Designing a minibinder against an archaeal EVE domain protein

A tryptophan in a loop is the most distinctive residue of this site, a broad aromatic ring on a surface that also offers a tyrosine, an asparagine and several glutamates. It belongs to the target, an EVE domain-containing protein from unclassified Candidatus Bathyarchaeota.

Target sequence: MNERYAFIIMIKEKWWNEFRRLNRSGRTTHCYVQGGWAPPKNAKLLFFYVVRPIGEIQGYAEFIERKVGKMEALWKEYRDESCLSDEQYDDLMRGRLNVTFIRFENLWEASKPIPLNNILMLLGINRMSRKGFYIDKVTADKLIEVME

Starting minibinder, 68 residues long: QKRLARVIFKIARRAMKLAQSGKGRKKVKKFAKKVAKAVKKGEDLSPLLRKAHRIYNKLMAKAQKAEQ

Predicted complex (target, then binder):
């Protein structure tokens, strides 16, 4: 059993909406940027929990890879996959020794977003972690079925 | 696997509605037949789900550009 088959990643509504818009316009590969070190190191799928006030999983994607490195070097290579402007990136990452780029593709928006209470019940947990969660394939398949 | 098959077929039906050409519709029909065969054989459907998403996303992107 692969206990790290998928990862539930936390995202603000603003950035989720930008990725949705970019994906609908034809961009297929995307990159989510976080300061410092951030999970997942590896997975098959990413599930996007859009934080409060939304509080729902609103979609998922195929994980490509995690890149951790220097702010300027990673931006030079992957900025076209981000949803951030140069100014936003500089503001958000300023002063960080390292940044984490989570590359993903094949973004799928849920037909039926999964509210927090249902997520907690399906996962058997009491609260969402700010750092996210690894989940196994059985759980990932359940999330996909519910959101269809 | 039966639940995953239902999801894949639902996506294929949505993709058919998005298709703007006979070529696009034929591709979706061929894909649906491939899924049906994989279900009958008991094959792992995860790669087919990912293919369904790619087909749908490509057709959605074409539909968006056509409206611009």
């Amino acid at each position: 059993m692969n206990e790290r088959y998928a990862f539930i990643i936390m995202i603000k509504e603003k950035w989720w909406n930008e990725f949705r818009r970019l994906n609908r316009s034809g961009r297929t590969t995307h990159c989510y940027v976080q300061g410092g070190w951030a999970p997942p190191k590896n997975a098959k799928l990413l599930f996007f929990y859009v934080v409060r006030p939304i509080g729902e999983i609103q979609g998922y994607a195929e994980f490509i890879e995690r890149k951790v490195g220097k702010m300027e070097a990673l931006w030079k290579e992957y900025r076209d996959e981000s949803c951030l402007s140069d100014e936003q990136y500089d503001d958000l990452m300023r002063g960080r020794l390292n940044v984490t780029f989570i590359r993903f593709e094949n973004l799928w928006e849920a037909s039926k977003p999964i509210p927090l209470n249902n997520i907690l019940m399906l996962l058997g947990i009491n609260r969402m972690s700010r750092k996210g969660f690894y989940i196994d394939k059985v759980t990932a398949d359940k999330l996909i079925e519910v959101m269809e | 696997q039966k639940r995953l098959a239902r999801v894949i077929f639902k996506i294929a039906r949505r993709a058919m509605k998005l298709a703007q050409s006979g070529k696009g519709r034929k591709k979706v029909k061929k894909f649906a037949k491939k899924v049906a065969k994989a279900v009958k054989k008991g094959e792992d459907l995860s790669p087919l789900l990912r293919k369904a998403h790619r087909i749908y996303n490509k057709l959605m992107a074409k539909a968006q550009k056509a409206e611009q």

The binder meets the target with its first and third helices. From helix 1, I11 rests against that tryptophan, target W108, while R3 and V7 reach target E145 and E148. From helix 3, H53 and Y56 also touch the tryptophan, and R50, R54 and N57 gather around target N106.

Every structure and every verdict on binding here is a prediction from a modelled interface, not a measurement. Each mutant is made from the parent sequence, meaning the best design so far, and is compared with it. Substitutions are always in the binder.

Problem: What happens when R50→P puts a proline into helix 3?

Solution: The modelled interface improves, and P50 joins the parent sequence. The arginine lay against target E62. Proline gives up that contact but keeps the backbone hydrogen bond to target N106, while binder H53 loses its hydrogen bond to target Y60. These losses do not explain the gain, especially as proline often strains a helix.

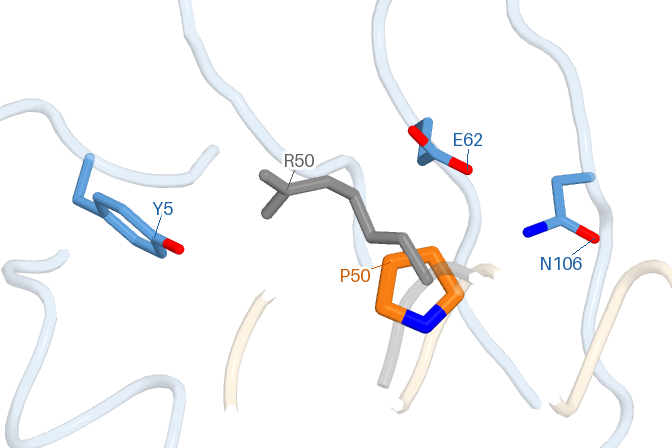
R50→P beside target Y5, E62 and N106, with the old side chain in gray, the new one in orange and target residues in blue. Only one of the repeated predictions is pictured each time, with dashes for its possible hydrogen bonds; the text follows the consensus of the predictions, so the two can differ.

Problem: How do two larger, polar side chains fare, V7→H in helix 1 and A61→Q in helix 3?

Solution: Computed binding goes down sharply. In the parent sequence, V7 sits against target E148 and A61 just grazes target R24, S25 and G26. The mutant cannot be placed reliably on the target, so its contacts are unknown. Crowding at either position is plausible, but the two cannot be separated.

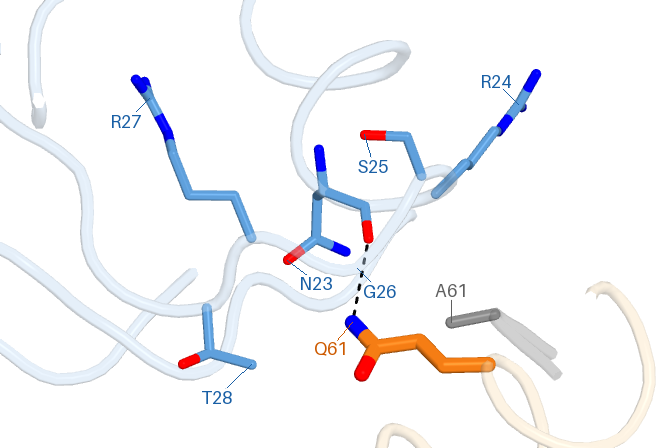
A61→Q with target N23, R24, S25, G26, R27 and T28.

Problem: What follows from V7→T in helix 1 together with K65→E near the end of helix 3?

Solution: The mutant ranks far lower and has no dependable binding geometry. Threonine is about the size of valine but brings a hydroxyl to the position that meets target E148. Binder K65 has no lasting target contact, although reversing its charge could matter near an acidic site. Either substitution may be responsible.

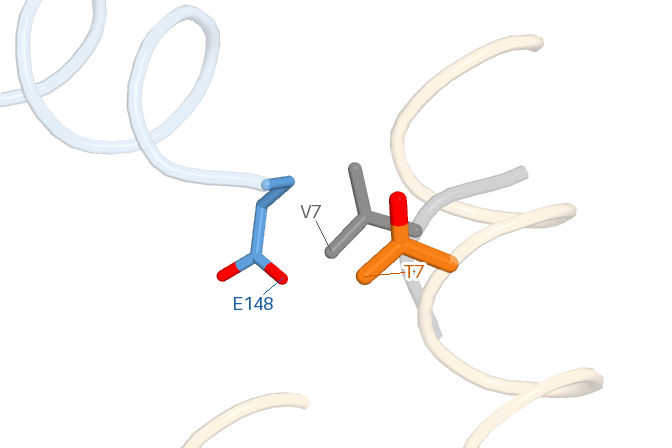
V7→T next to target E148.

Problem: Suppose the only change is R54→S, in the middle of helix 3. Which way does the prediction move?

Solution: It moves strongly against binding. R54 forms salt bridges with target E62 and E105, lies along target N106 and shares a backbone hydrogen bond with it. With serine, no convincing complex emerges. Because this substitution stands alone, the loss belongs to position 54, probably because a short, neutral side chain can neither reach the glutamates nor balance their charge.

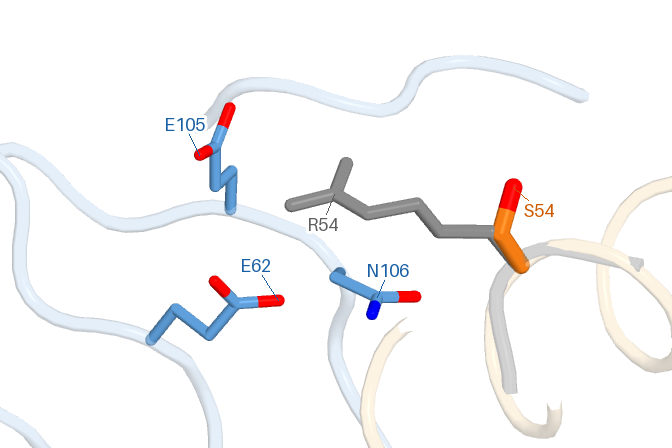
R54→S with target E62, E105 and N106.

Problem: What is the effect of pairing R14→L in helix 1 with Y56→F in helix 3?

Solution: The pair is heavily disfavored by the calculation, and the binder's placement becomes uncertain. In the parent sequence, R14 hydrogen-bonds to target S111 and Y56 leans on target W108. A leucine side chain cannot make that hydrogen bond, whereas phenylalanine retains an aromatic ring. Chemistry therefore casts more suspicion on R14→L, though this mutant does not isolate it.

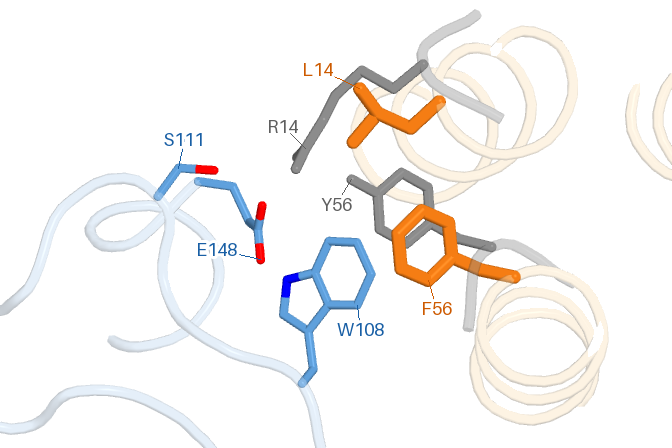
R14→L and Y56→F with target W108, S111 and E148.

Problem: Where does a mutant rank with V7→F in helix 1 and L49→Q in helix 3?

Solution: It ranks far lower, without a trustworthy docked structure. Phenylalanine adds bulk where V7 meets target E148, and glutamine puts a polar amide where L49 makes a hydrophobic contact with target I144. Either could spoil the fit. Histidine, threonine and phenylalanine at position 7 have all accompanied large losses, but always alongside another substitution.

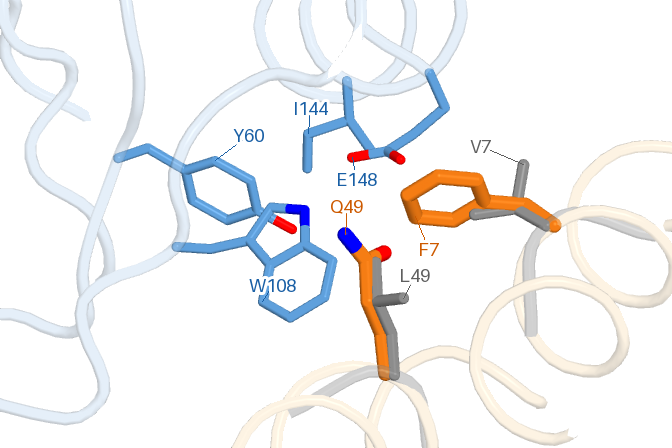
V7→F and L49→Q, overlaid on the parent sequence's pose, with target Y60, W108, I144 and E148.

Problem: What if Y56→F comes with Q64→V, both in helix 3?

Solution: Computed binding goes up, and both substitutions are carried forward. F56 lies against target W108 as the tyrosine did, and V64 takes over the glutamine's contact with target R24. The same partners now meet less polar side chains, which may be easier to bury, but neither substitution can claim the gain alone. Since F56 is acceptable here, R14→L looks the likelier cause of the earlier loss.

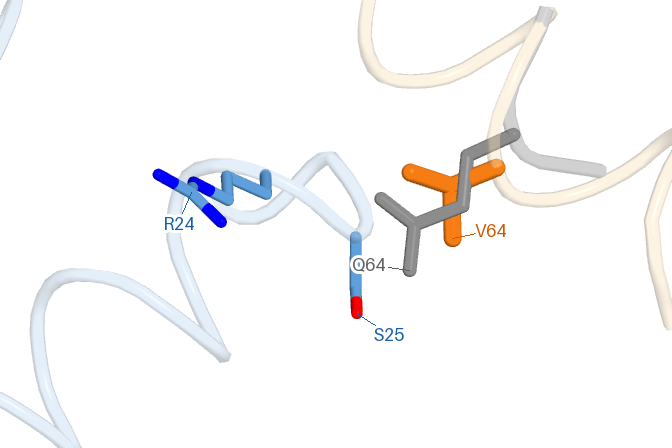
Q64→V beside target R24 and S25.

Problem: How does helix 3 respond to two smaller side chains, L49→V and H53→A?

Solution: The modelled interface deteriorates badly, leaving no clear way for the chains to meet. In the parent sequence, L49 touches target I144, and H53 fits against target Y60 and W108. Valine has less reach than leucine, and alanine has no ring, so together they may leave this hydrophobic patch poorly covered.

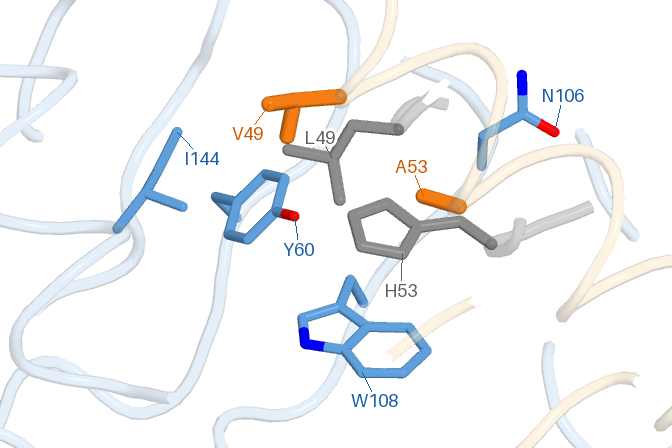
H53→A and L49→V with target Y60, N106, W108 and I144.

Problem: What comes of R3→K in helix 1 plus N57→D in helix 3?

Solution: They are predicted to diminish binding greatly, and the mutant's contacts cannot be assigned. R3 rests on target E145 and forms a salt bridge with it, while N57 hydrogen-bonds to target N106 and the backbone of target L107. Lysine keeps the charge but lacks arginine's flat, forked tip. Aspartate keeps asparagine's shape but trades its hydrogen-bond donor for a negative charge. Either difference could matter.

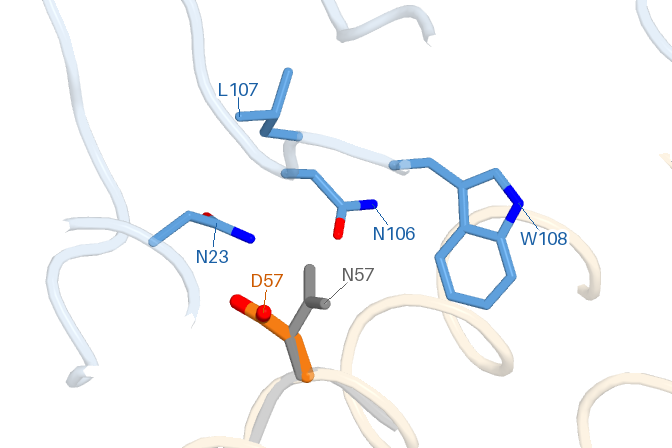
N57→D, superimposed on the parent sequence's pose, with target N23, N106, L107 and W108.

Problem: And if R3→K is combined with F56→I in helix 3?

Solution: Computed binding falls steeply, with no reliable pose. Lysine may alter the salt bridge to target E145, and isoleucine offers target W108 a branched side chain in place of a flat ring. R3→K is common to two poor mutants, which is suggestive, but each also changes another interface residue.

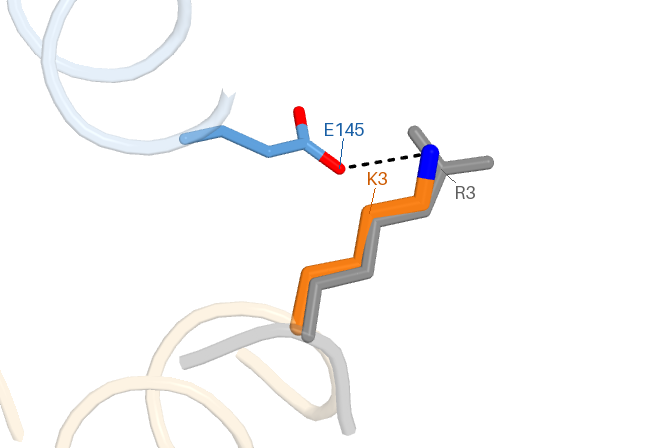
R3→K next to target E145.

Problem: What do Q1→S, at the binder's amino terminus, and P50→F, in helix 3, do together?

Solution: They are favored by the calculation, and both enter the parent sequence. Position 1 makes no stable target contact before or after. F50 keeps the backbone hydrogen bond to target N106 and adds packing against target L45 and E62, which proline lacked. Elsewhere, binder K10 gains a hydrogen bond to the backbone of target E148, and binder D44 and S46 engage target K137 through a salt bridge and a hydrogen bond, respectively. Binder V64 loses touch with target R24. The new ring is the likelier source of the gain, although it is not tested alone.

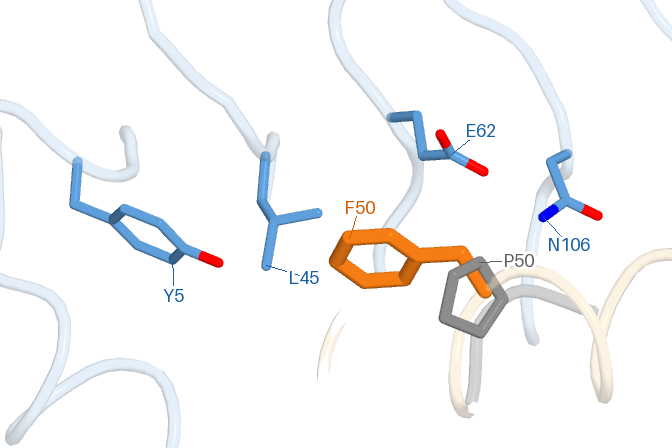
P50→F with target Y5, L45, E62 and N106.

Problem: In helix 3, F50→N makes one position polar while N57→L makes another hydrophobic. How does the exchange fare?

Solution: The mutant ranks far lower and finds no credible seat on the target. Asparagine lacks the broad nonpolar face that F50 presents to target L45 and E62. Leucine's side chain cannot reproduce the hydrogen bonds from N57 to target N106 and L107. Each substitution plausibly mismatches its own part of the surface.

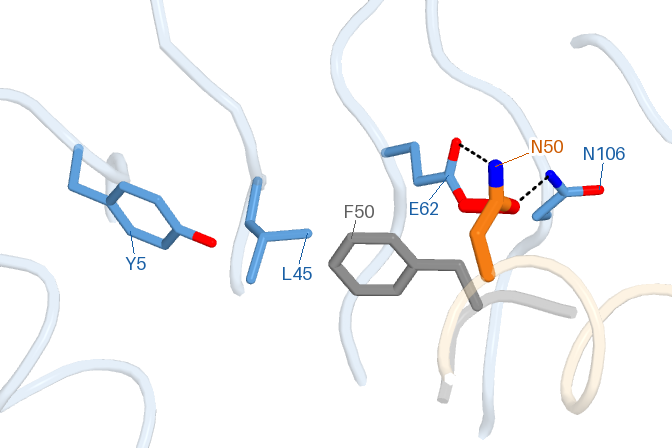
F50→N with target Y5, L45, E62 and N106.

Problem: What results from changing two neighbors in helix 3, F56→Y and N57→K?

Solution: The modelled interface deteriorates severely. Y56 still touches target W108. K57 keeps a hydrogen bond to the backbone of target L107 and also lies against the tryptophan, but the bond to target N106 is gone. In helix 1, I11 and R14 lose contact with target W108, and R14 loses its bond to target S111. Binder L4 now meets target I144, while binder R3 presses against the like-charged target K142. Tyrosine at position 56 allowed the I11 contact in earlier designs, so the longer lysine may be what shifts the fit.

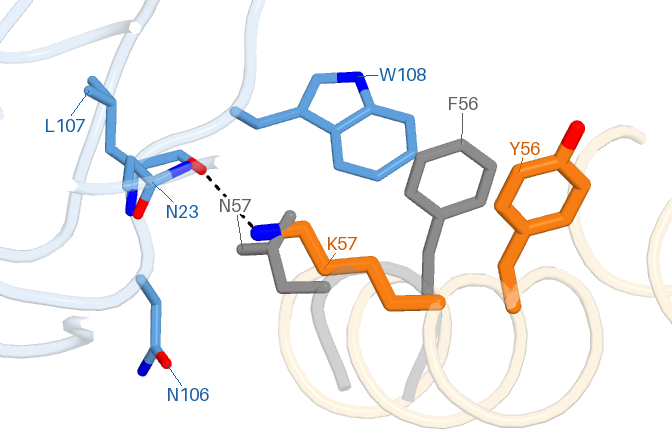
N57→K and F56→Y with target N23, N106, L107 and W108.

Problem: How does the calculation treat R54→V with A61→D, both in helix 3?

Solution: It strongly disfavors them and yields no well-defined complex. Valine cannot replace the salt bridge from R54 to target E62, and it has less length to lay along target N106. Aspartate introduces a charge where A61 only brushes target R24, S25 and G26. The result with R54→S suggests that losing the arginine could be enough.

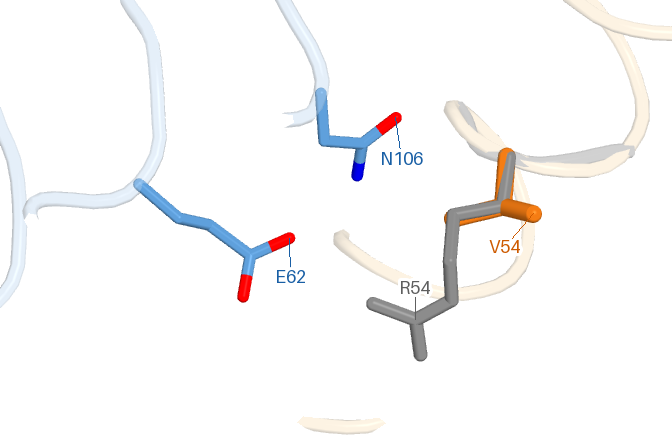
R54→V, placed on the parent sequence's pose, with target E62 and N106.

Problem: What does removing one carbon by I11→V in helix 1 do?

Solution: Computed binding stays about level, and the parent sequence keeps isoleucine. Valine rests against target W108 just as isoleucine does, so the extra carbon appears to contribute little to this contact.

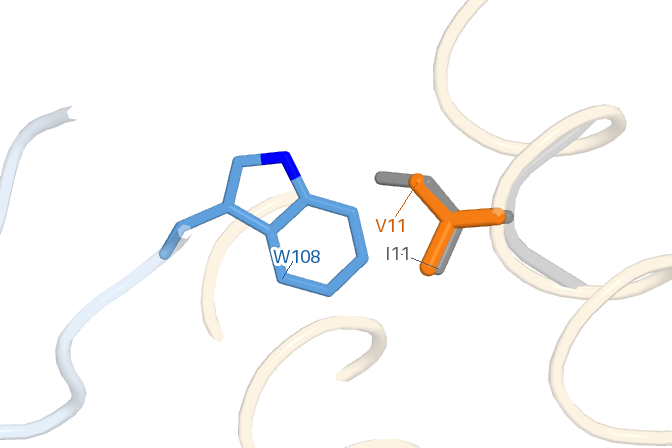
I11→V beside target W108.

Problem: What happens when G22→E adds a charged side chain to helix 2?

Solution: The ranking hardly moves, and the substitution is not kept. Neither glycine nor glutamate holds a contact with the target. Binder L4 picks up a contact with target D141, with no evident benefit.

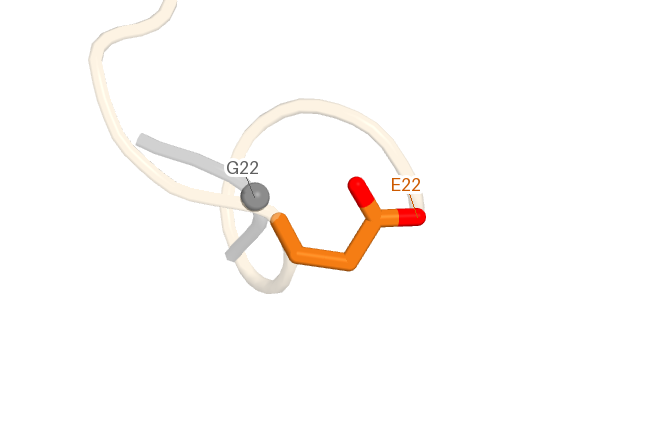
G22→E, with no target residue near enough to be drawn.

Problem: How does A32→L, a larger hydrophobic residue in helix 2, compare?

Solution: The modelled interface is essentially unchanged, and alanine stays. Neither side chain engages the target, consistent with helix 2 serving mainly as a scaffold for the other two.

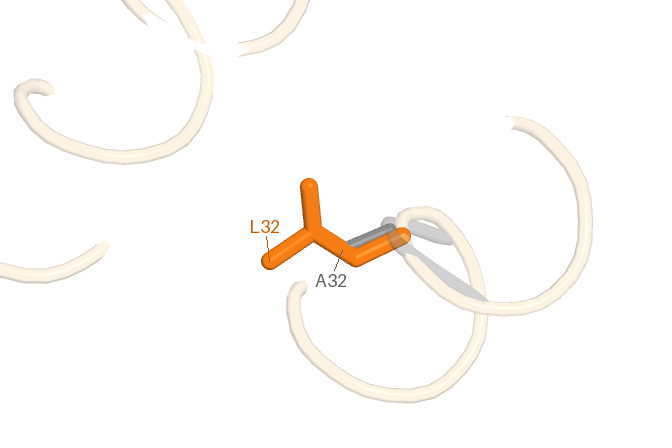
A32→L, with no target residue within drawing range.

Problem: What if two rings in helix 3 become branched aliphatic side chains, through H53→I and F56→V?

Solution: The mutant ranks lower. I53 touches target Y60, N106 and W108 but cannot make histidine's hydrogen bond to the tyrosine, which is present in the current parent sequence. V56 still reaches target W108. Binder R14 loses its hydrogen bond to target S111, and binder F50 its backbone bond to target N106. Helix 1 gains packing against target D141, K142 and I144, and binder K10 moves away from the like-charged target K112, but apparently these changes do not make up for the lost bonds and rings.

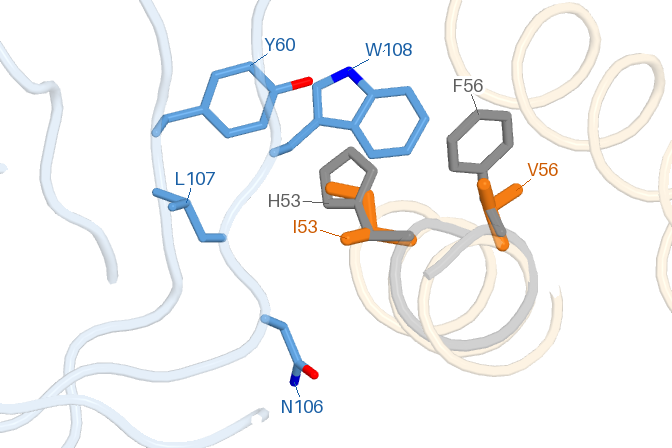
H53→I and F56→V with target Y60, N106, L107 and W108.

Problem: What if the same positions receive larger rings, through H53→Y and F56→W?

Solution: This pair is predicted to diminish binding drastically, and the binder's position is left unresolved. In the parent sequence, H53 hydrogen-bonds to target Y60, and both H53 and F56 lie against target W108. Enlarging both may overfill the space around the tryptophan, so aromatic character alone seems insufficient.

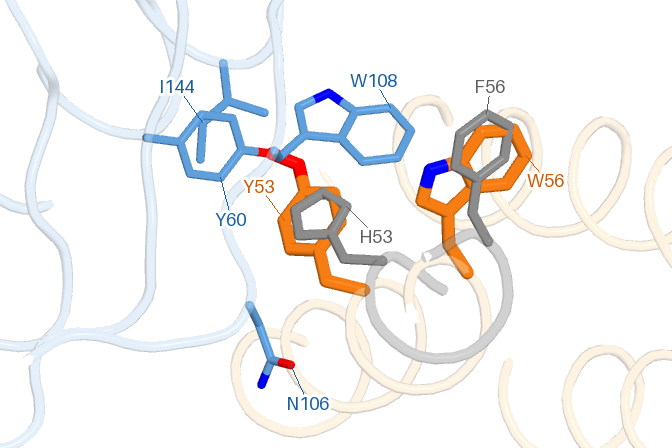
H53→Y and F56→W with target Y60, N106, W108 and I144.

The best design overall carries Q1→S, R50→F (by way of proline), Y56→F and Q64→V. It ranks far higher than the starting design, and its interface is predicted with confidence.

Final sequence: SKRLARVIFKIARRAMKLAQSGKGRKKVKKFAKKVAKAVKKGEDLSPLLFKAHRIFNKLMAKAVKAEQ

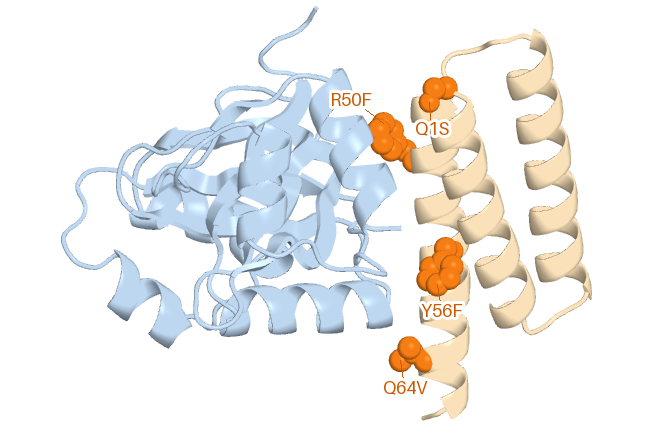
The whole final complex, with the target in pale blue, the binder in pale orange and the side chains that differ from the start as orange spheres.

What, then, does this target want from a binder? The predictions favor a close fit around target W108, supplied by binder I11, R14, H53 and F56. Position 11 accepts isoleucine or valine. Positions 53 and 56 do best with moderately sized rings, with histidine also offering a hydrogen bond to target Y60. Nearby, the favored design has leucine at 49 against target I144 and phenylalanine at 50 against target L45 and E62.

Around that packing, the predictions favor specific polar partners. The clearest case is arginine at 54, paired with target E62. Asparagine at 57 bonds to target N106 and L107, arginine at 14 to target S111, and arginine at 3 to target E145. These three, like the compact valine at 7, are supported only by paired substitutions, so their individual importance is less certain.

The calculations argue against removing R54, shrinking or enlarging both rings at 53 and 56, and combinations that replace N57 or put polar side chains at the hydrophobic contacts. The substitutions tried in helix 2 make little difference to predicted binding, which rests on the target-facing sides of helices 1 and 3.